# Tuning an antibody Fv against a Geodermatophilaceae N-acetyltransferase

Target N-acetyltransferase: MRGVRGRRLPLRGAAGGHALGPGAGARAAGRSDPGPRRLVVTGPRLRVPTAADADRWSELFDDAAVMRFIGSGEVRDRPYYAGLVQRQQELAGATGLCLFSVVVDGEVVGFAGIHPWSHPWGPTGSLEAGWRLGRRFWGRGLATAAARAAVGLARERGVDRLVSMVHAENAASAAVARRLGMTPSALHRSPDGAPVQEFGLLLG

Starting antibody Fv: VH: EVQLLESGGGLVQPGGSLRLSCAASGFTYEIAGSSWVRQAPGKGLEWVSAILPDGSRTYYADSVKGRFTISRDNSKNTLYLQMNSLRAEDTAVYYCAKSDIRGTYWGQGTLVTVSS VL: DIQMTQSPSSLSASVGDRVTITCRASQSVFIFLNWYQQKPGKAPKLLIYAAKSLQSGVPSRFSGSGSGTDFTLTISSLQPEDFATYYCQQLYSAKYRTFGQGTKVEIK

Folding the sequences together gives this model.
Amino acid sequence: MRGVRGRRLPLRGAAGGHALGPGAGARAAGRSDPGPRRLVVTGPRLRVPTAADADRWSELFDDAAVMRFIGSGEVRDRPYYAGLVQRQQELAGATGLCLFSVVVDGEVVGFAGIHPWSHPWGPTGSLEAGWRLGRRFWGRGLATAAARAAVGLARERGVDRLVSMVHAENAASAAVARRLGMTPSALHRSPDGAPVQEFGLLLG
Amino acid sequence: EVQLLESGGGLVQPGGSLRLSCAASGFTYEIAGSSWVRQAPGKGLEWVSAILPDGSRTYYADSVKGRFTISRDNSKNTLYLQMNSLRAEDTAVYYCAKSDIRGTYWGQGTLVTVSS
Amino acid sequence: DIQMTQSPSSLSASVGDRVTITCRASQSVFIFLNWYQQKPGKAPKLLIYAAKSLQSGVPSRFSGSGSGTDFTLTISSLQPEDFATYYCQQLYSAKYRTFGQGTKVEIK
Repeated sequence: MRGVRGRRLPLRGAAGGHALGPGAGARAAGRSDPGPRRLVVTGPRLRVPTAADADRWSELFDDAAVMRFIGSGEVRDRPYYAGLVQRQQELAGATGLCLFSVVVDGEVVGFAGIHPWSHPWGPTGSLEAGWRLGRRFWGRGLATAAARAAVGLARERGVDRLVSMVHAENAASAAVARRLGMTPSALHRSPDGAPVQEFGLLLG
Repeated sequence: EVQLLESGGGLVQPGGSLRLSCAASGFTYEIAGSSWVRQAPGKGLEWVSAILPDGSRTYYADSVKGRFTISRDNSKNTLYLQMNSLRAEDTAVYYCAKSDIRGTYWGQGTLVTVSS
Repeated sequence: DIQMTQSPSSLSASVGDRVTITCRASQSVFIFLNWYQQKPGKAPKLLIYAAKSLQSGVPSRFSGSGSGTDFTLTISSLQPEDFATYYCQQLYSAKYRTFGQGTKVEIK
């Protein structure tokens, strides 16, 4: 057990979909209020990841349980996350959308956002809603809350359709997708042979 | 409302320097990247330089690398382009731009003329 | 870097004509393509963002289509105020936010 056993709302981890990048779905968000405390529990805030966030993402996702349903399940190294963050910064600078760092009480707990599905398999050319949180933040409703905020930004920016690619056995991420109002569509096979469920969402 | 106001253009001799400024309002740099685009008289639009939202990286067109420097002062919400070793072919209207998914917001442009 | 090629480079048309301009990217830019209109002495004006989304205040005779590498701007019935130069721009890569070379639409 790493980290604090506080009264924070647990999160289900980020997982789902296969991608060279983070096409992952994530765990459910949405515990109700944690009860009366002097400590204010704020909902997740999204911001463009900084270069320093690459270290934090690497730490958060250095966990086989987090990565279980992502790609081959391989835990990735720090250079991988440095490249991923740079790509998100470029995308945000160009489009106003990316995989955002998710911030709760001043702490980065994972990412959630909108990014292109650029793989040659699956729904190439679609925009994907994705999420991934560190394991200790699971079961607190944060994935759904963060993903909802990201979908809201996409709607405000004129995106008319989103997908989420979720490993077929990743029930927690499928539940997040359904809470976002997404419905299942095509079933795919990743290059590794994994069954991946596409979820779709029409925006306004 | 997003507004971008360029300044600092003018007439300069070859080999000279100018610093362009672009004051911005109505957006936060946390979300948006910023760039400079130029247009020579009678020519098309040419991207010149960009800076990432957190300022961690800058990019330059090959035609200006080593001579131009993009920078930003977040406390003044202002983008800069330092132009050194100016050449006649740098003569253009220079626009600053802020981009998001809904497109690019443009300033009105500032004219730089490099002539002896 | 991503090269953007517009076709045609110029065209002549009459009021009421349907005008089609194409833009091809050297590699996929997904939906991250904008179309601009520019009149002499003016800053470019955004018409279409995200390949097909109409900017507020732009007449419905303008439409955009495409994704990936091939994009089209259509003016369904050309009006006198539409004689201008049109540019596409990819916004997928912040490193090289390249423009097409432009398409000049002139009065026939």

The site centres on the target's Q86–T95 helix, with a patch around P116 and L127 and a stretch running from L153 to D160. Numbering is sequential along each chain, not a standard antibody scheme. All structures and effects here come from a structural model, so they are plausible predictions that nobody has verified.

## 1. Heavy-chain S56D

Compared with the starting design, the mutant carrying heavy-chain S56D shows a predicted loss of affinity. The CDR-H2 serine hydrogen-bonds to target Q89, whereas the aspartate version cannot be docked with confidence. Extra negative charge beside heavy-chain D54 may be the trouble. The serine stays.

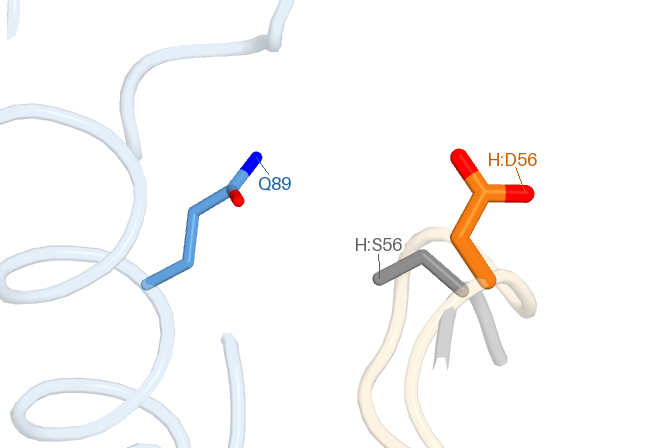
Heavy-chain S56D near target Q89, with the old side chain gray, the new one orange and target residues blue. Here and below, any dashes link polar atoms that lie close in one sampled model; the text goes by what most predictions agree on, which may be fewer bonds.

## 2. Light-chain Y49L

Status of light-chain Y49L: predicted affinity improves. This framework tyrosine only grazes target R157 and G158, while leucine packs against R157, probably suiting the greasy stem of the arginine. Heavy-chain P53 and I101 lose their packing on target G93 and R157, respectively, but the mutant still becomes the best design so far.

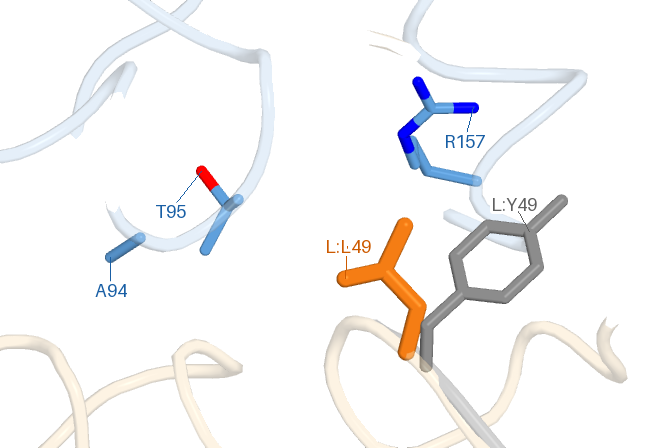
Light-chain Y49L near target T95 and R157, with the old binder overlaid on the new pose.

## 3. Heavy-chain I101L / light-chain K52I

If you make heavy-chain I101L and light-chain K52I, predicted binding drops sharply. In CDR-H3, I101 packs against target G96 and L153 and makes a backbone hydrogen bond to R157. In CDR-L2, K52 forms a salt bridge with target D160. The mutant has no reliable pose. Isoleucine cannot replace that charge pairing, though either change could be responsible, and both are dropped.

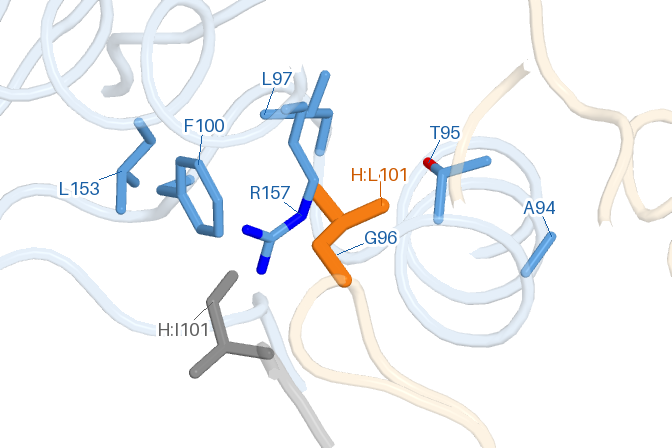
Heavy-chain I101L near target G96, L153 and R157, with the mutant overlaid on the earlier pose.

## 4. Light-chain K95R/R97L

Following light-chain K95R/R97L, the complex is predicted to be more stable. Neither original CDR-L3 residue holds a steady target contact at this stage. Afterwards R95 still has none, and L97 just brushes target A94. The contacts don't explain the gain, and both changes carry forward together.

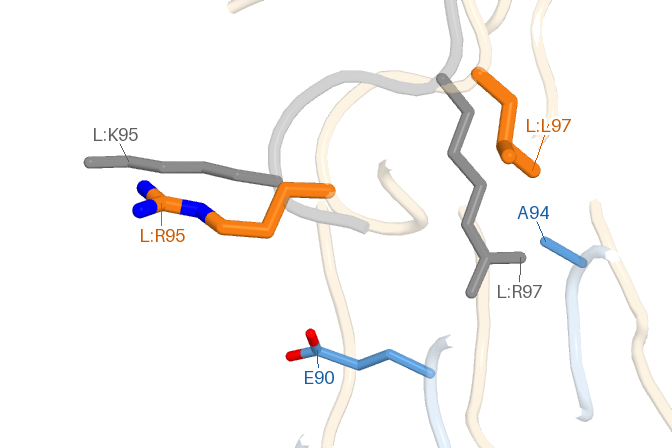
Light-chain K95R/R97L near target E90 and A94.

## 5. Heavy-chain R57K / light-chain F32Y

Against the best design so far, heavy-chain R57K with light-chain F32Y gives a predicted gain in affinity. Heavy-chain position 57 packs on target Q86 either way. In CDR-L1, phenylalanine contacts target T95 and L127, while tyrosine lies against L91, A94, T95 and P116. Light-chain Y92 also gains a backbone hydrogen bond to target R87. The broader aromatic contact could help, but this mutant cannot separate the changes. Both are kept.

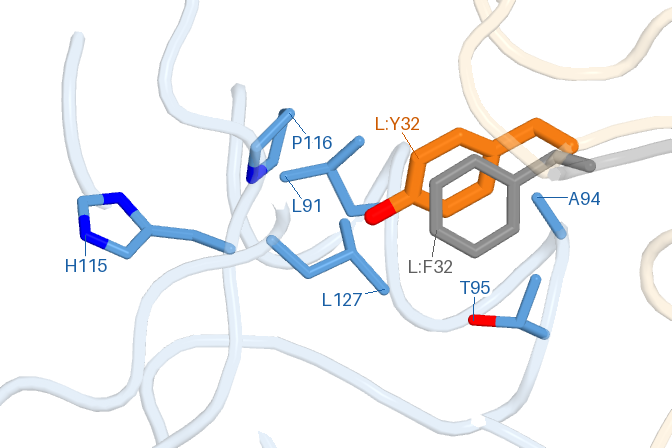
Light-chain F32Y near target L91, A94, T95, P116 and L127.

## 6. Light-chain L91F

Status of light-chain L91F: predicted affinity is greatly diminished. The CDR-L3 leucine rests on target A94, and phenylalanine reaches T95 too. However, the pose shifts: light-chain I31 picks up target G125, while light-chain F30 loses target P116, W117 and G125. The ring seems too bulky here, so leucine stays.

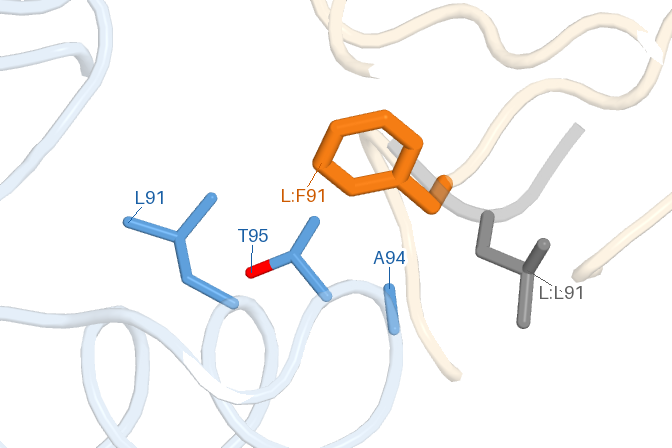
Light-chain L91F near target L91, A94 and T95.

## 7. Light-chain A94Y

If you make light-chain A94Y, predicted binding goes up. The CDR-L3 alanine already packs on target E90. Tyrosine keeps that contact and adds a hydrogen bond to the E90 backbone, so a larger side chain with a polar tip appears to suit this exposed spot. This becomes the best design so far.

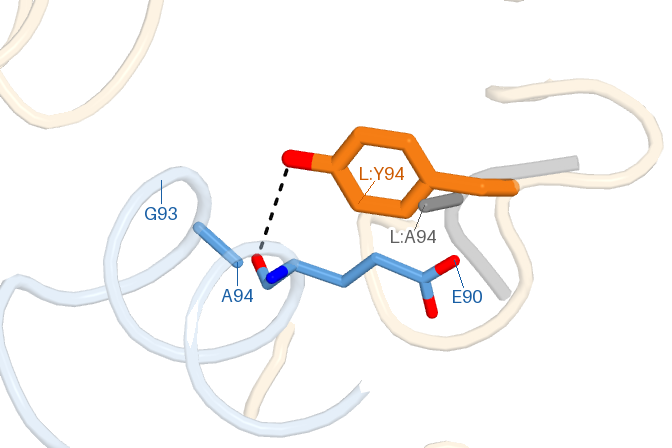
Light-chain A94Y near target E90, G93 and A94.

## 8. Heavy-chain S99N / light-chain F30E

Following heavy-chain S99N and light-chain F30E, the modelled complex is much less stable. Serine scarcely reaches target G93, whereas asparagine packs there and hydrogen-bonds to its backbone. Glutamate, though, trades the phenylalanine's spread across target P116, W117, S118 and G125 for packing and a hydrogen bond at S118 alone.

The pose moves, forming some new contacts but breaking the light-chain K52 salt bridge and the heavy-chain I101 backbone bond. Losing the aromatic cover is a plausible cause, though not an isolated one. Neither change is kept.

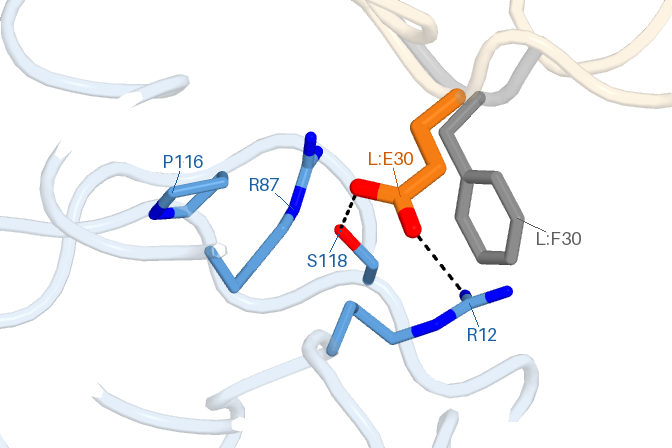
Light-chain F30E near target P116 and S118, with the old binder overlaid on the new pose.

## 9. Heavy-chain D54M

Relative to the best design so far, heavy-chain D54M shows lower predicted affinity. The CDR-H2 aspartate packs on target T50 and hydrogen-bonds to Q89 and the A51 backbone. Methionine touches T50 and Q89 but makes neither bond, and heavy-chain A32 and P53 lose packing too. The aspartate probably anchors this loop, and it stays.

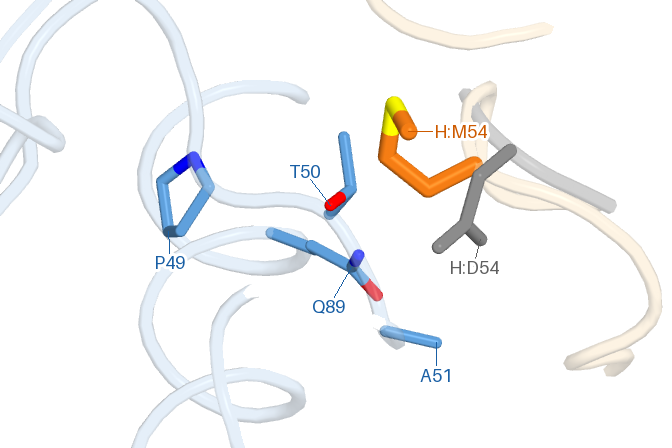
Heavy-chain D54M near target T50, A51 and Q89.

## 10. Heavy-chain K57N / light-chain L49Y

Status of heavy-chain K57N with light-chain L49Y: predicted affinity falls steeply. Asparagine replaces the lysine's packing on target Q86 with a hydrogen bond. The restored tyrosine still packs on target R157 and bonds to the R157 and G158 backbone.

Further hydrogen bonds appear elsewhere, yet heavy-chain Y59 loses its packing on target E90, and light-chain F30 comes off target P116 and W117. The new bonds apparently fail to compensate. This agrees with mutant 2, although K57N may contribute, and both changes are discarded.

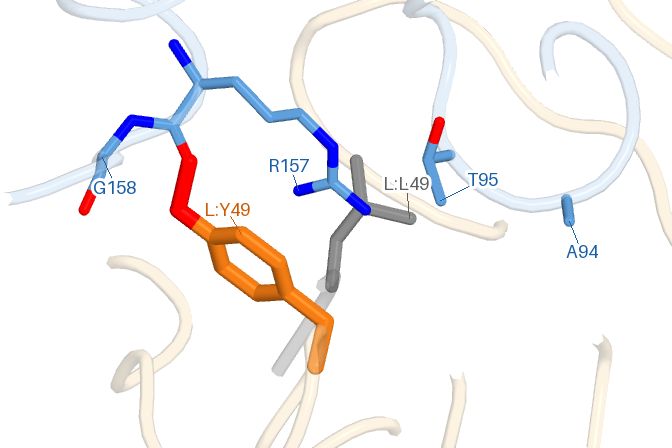
Light-chain L49Y near target R157 and G158.

## 11. Light-chain Y32F

If you revert light-chain Y32 with Y32F, predicted binding goes down. Phenylalanine keeps target T95 and P116 but gives up L91 and A94, while light-chain F30 loses target W117. This isolates one change from mutant 5 and supports keeping tyrosine. Its hydroxyl shows no hydrogen bond, so it may help by seating the ring.

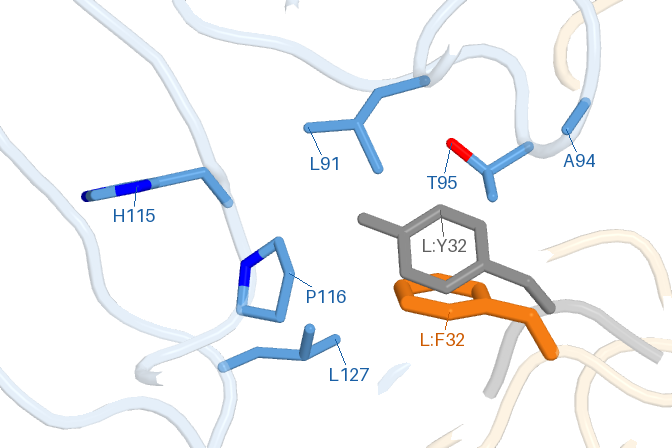
Light-chain Y32F near target L91, A94, T95 and P116.

## 12. Heavy-chain L52K / light-chain L91R

Following heavy-chain L52K and light-chain L91R, predicted stability is far lower. The CDR-H2 leucine packs on target Q89 and E90, while lysine touches Q86 and forms a salt bridge with E90. Light-chain position 91 contacts target A94 either way. The pose shifts, and heavy-chain D54 loses its hydrogen bonds. Either long, charged side chain could be disruptive, and neither is kept.

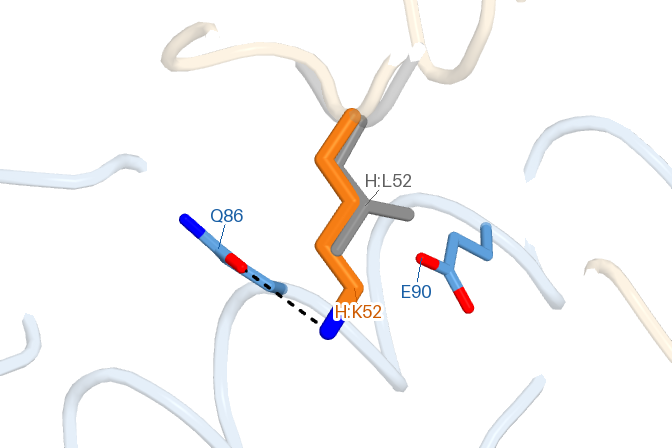
Heavy-chain L52K near target Q86 and E90, with the old binder overlaid on the new pose.

## 13. Heavy-chain I101M / light-chain Y94R

Beside the best design so far, heavy-chain I101M with light-chain Y94R shows a predicted affinity loss. Methionine keeps the backbone bond to target R157 but loses the packing on L153. Arginine still packs on target E90, swapping the tyrosine's bond to its backbone for a salt bridge. Either lost contact might outweigh that new charge pair. Both changes are dropped.

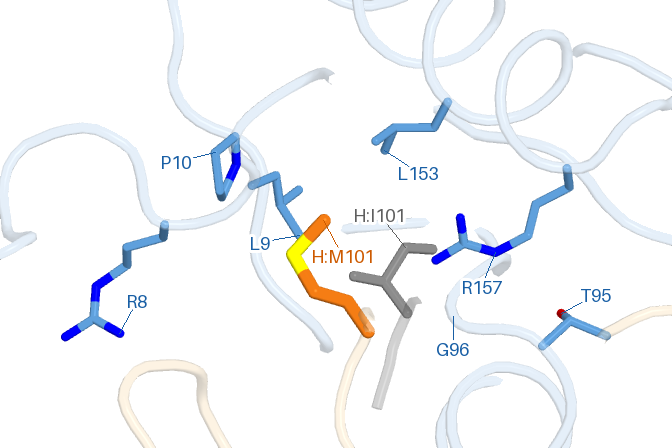
Heavy-chain I101M near target L153 and R157.

## 14. Heavy-chain S56N / light-chain L91H

Status of heavy-chain S56N with light-chain L91H: predicted affinity is much reduced. The serine now only skims target A51 and Q89, and asparagine makes no lasting contact. Histidine packs on target A94 as leucine does, while heavy-chain Y59 loses its packing on target E90. These small differences don't fully explain the drop, and neither change is kept.

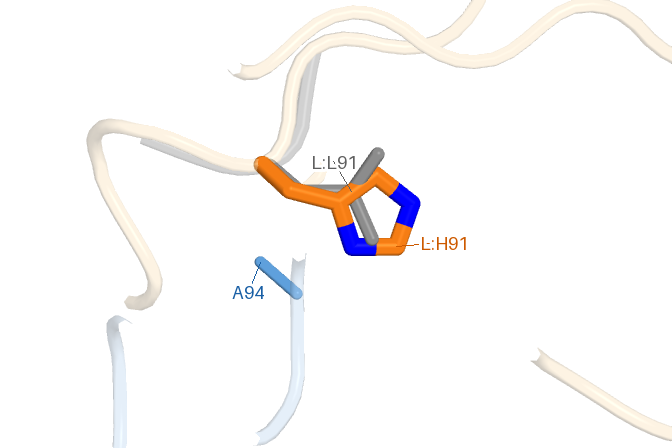
Light-chain L91H near target A94.

## What this target wants

The best design overall is mutant 7, carrying heavy-chain R57K and light-chain F32Y/Y49L/A94Y/K95R/R97L. It has a confidently modelled interface and is predicted to bind far better than the start.

Final sequence: VH: EVQLLESGGGLVQPGGSLRLSCAASGFTYEIAGSSWVRQAPGKGLEWVSAILPDGSKTYYADSVKGRFTISRDNSKNTLYLQMNSLRAEDTAVYYCAKSDIRGTYWGQGTLVTVSS VL: DIQMTQSPSSLSASVGDRVTITCRASQSVFIYLNWYQQKPGKAPKLLILAAKSLQSGVPSRFSGSGSGTDFTLTISSLQPEDFATYYCQQLYSYRYLTFGQGTKVEIK

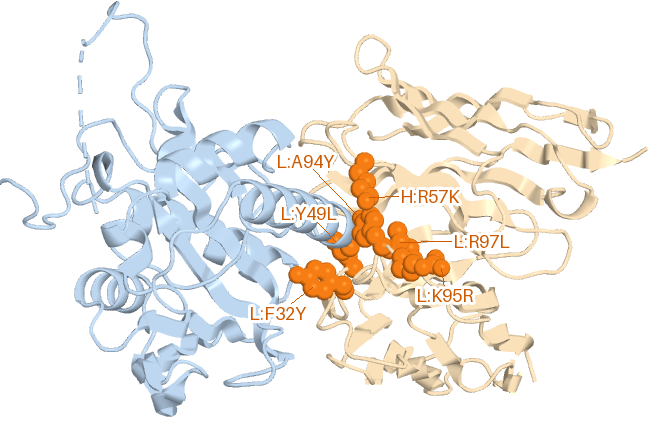
The final complex, with the target pale blue, the binder pale orange and side chains that differ from the start as orange spheres.

The predictions favor aromatics at light-chain F30, over target P116–S118 and G125, and at light-chain Y32 and Y94, along the target's central helix. They favor leucine at light-chain 49 against target R157 and at light-chain 91 against target A94. Heavy-chain D54 supplies hydrogen bonds to target A51 and Q89. Heavy-chain L52 and I101 provide hydrophobic packing and light-chain K52 pairs with target D160, though these residues are only tested in combined changes.

The predictions argue against aspartate at heavy-chain 56, methionine at heavy-chain 54, and rings or charge at light-chain 91, where only phenylalanine is tested alone. Be wary, too, of adding a hydrogen bond or salt bridge at the expense of existing packing, since such mutants repeatedly fare worse in the model.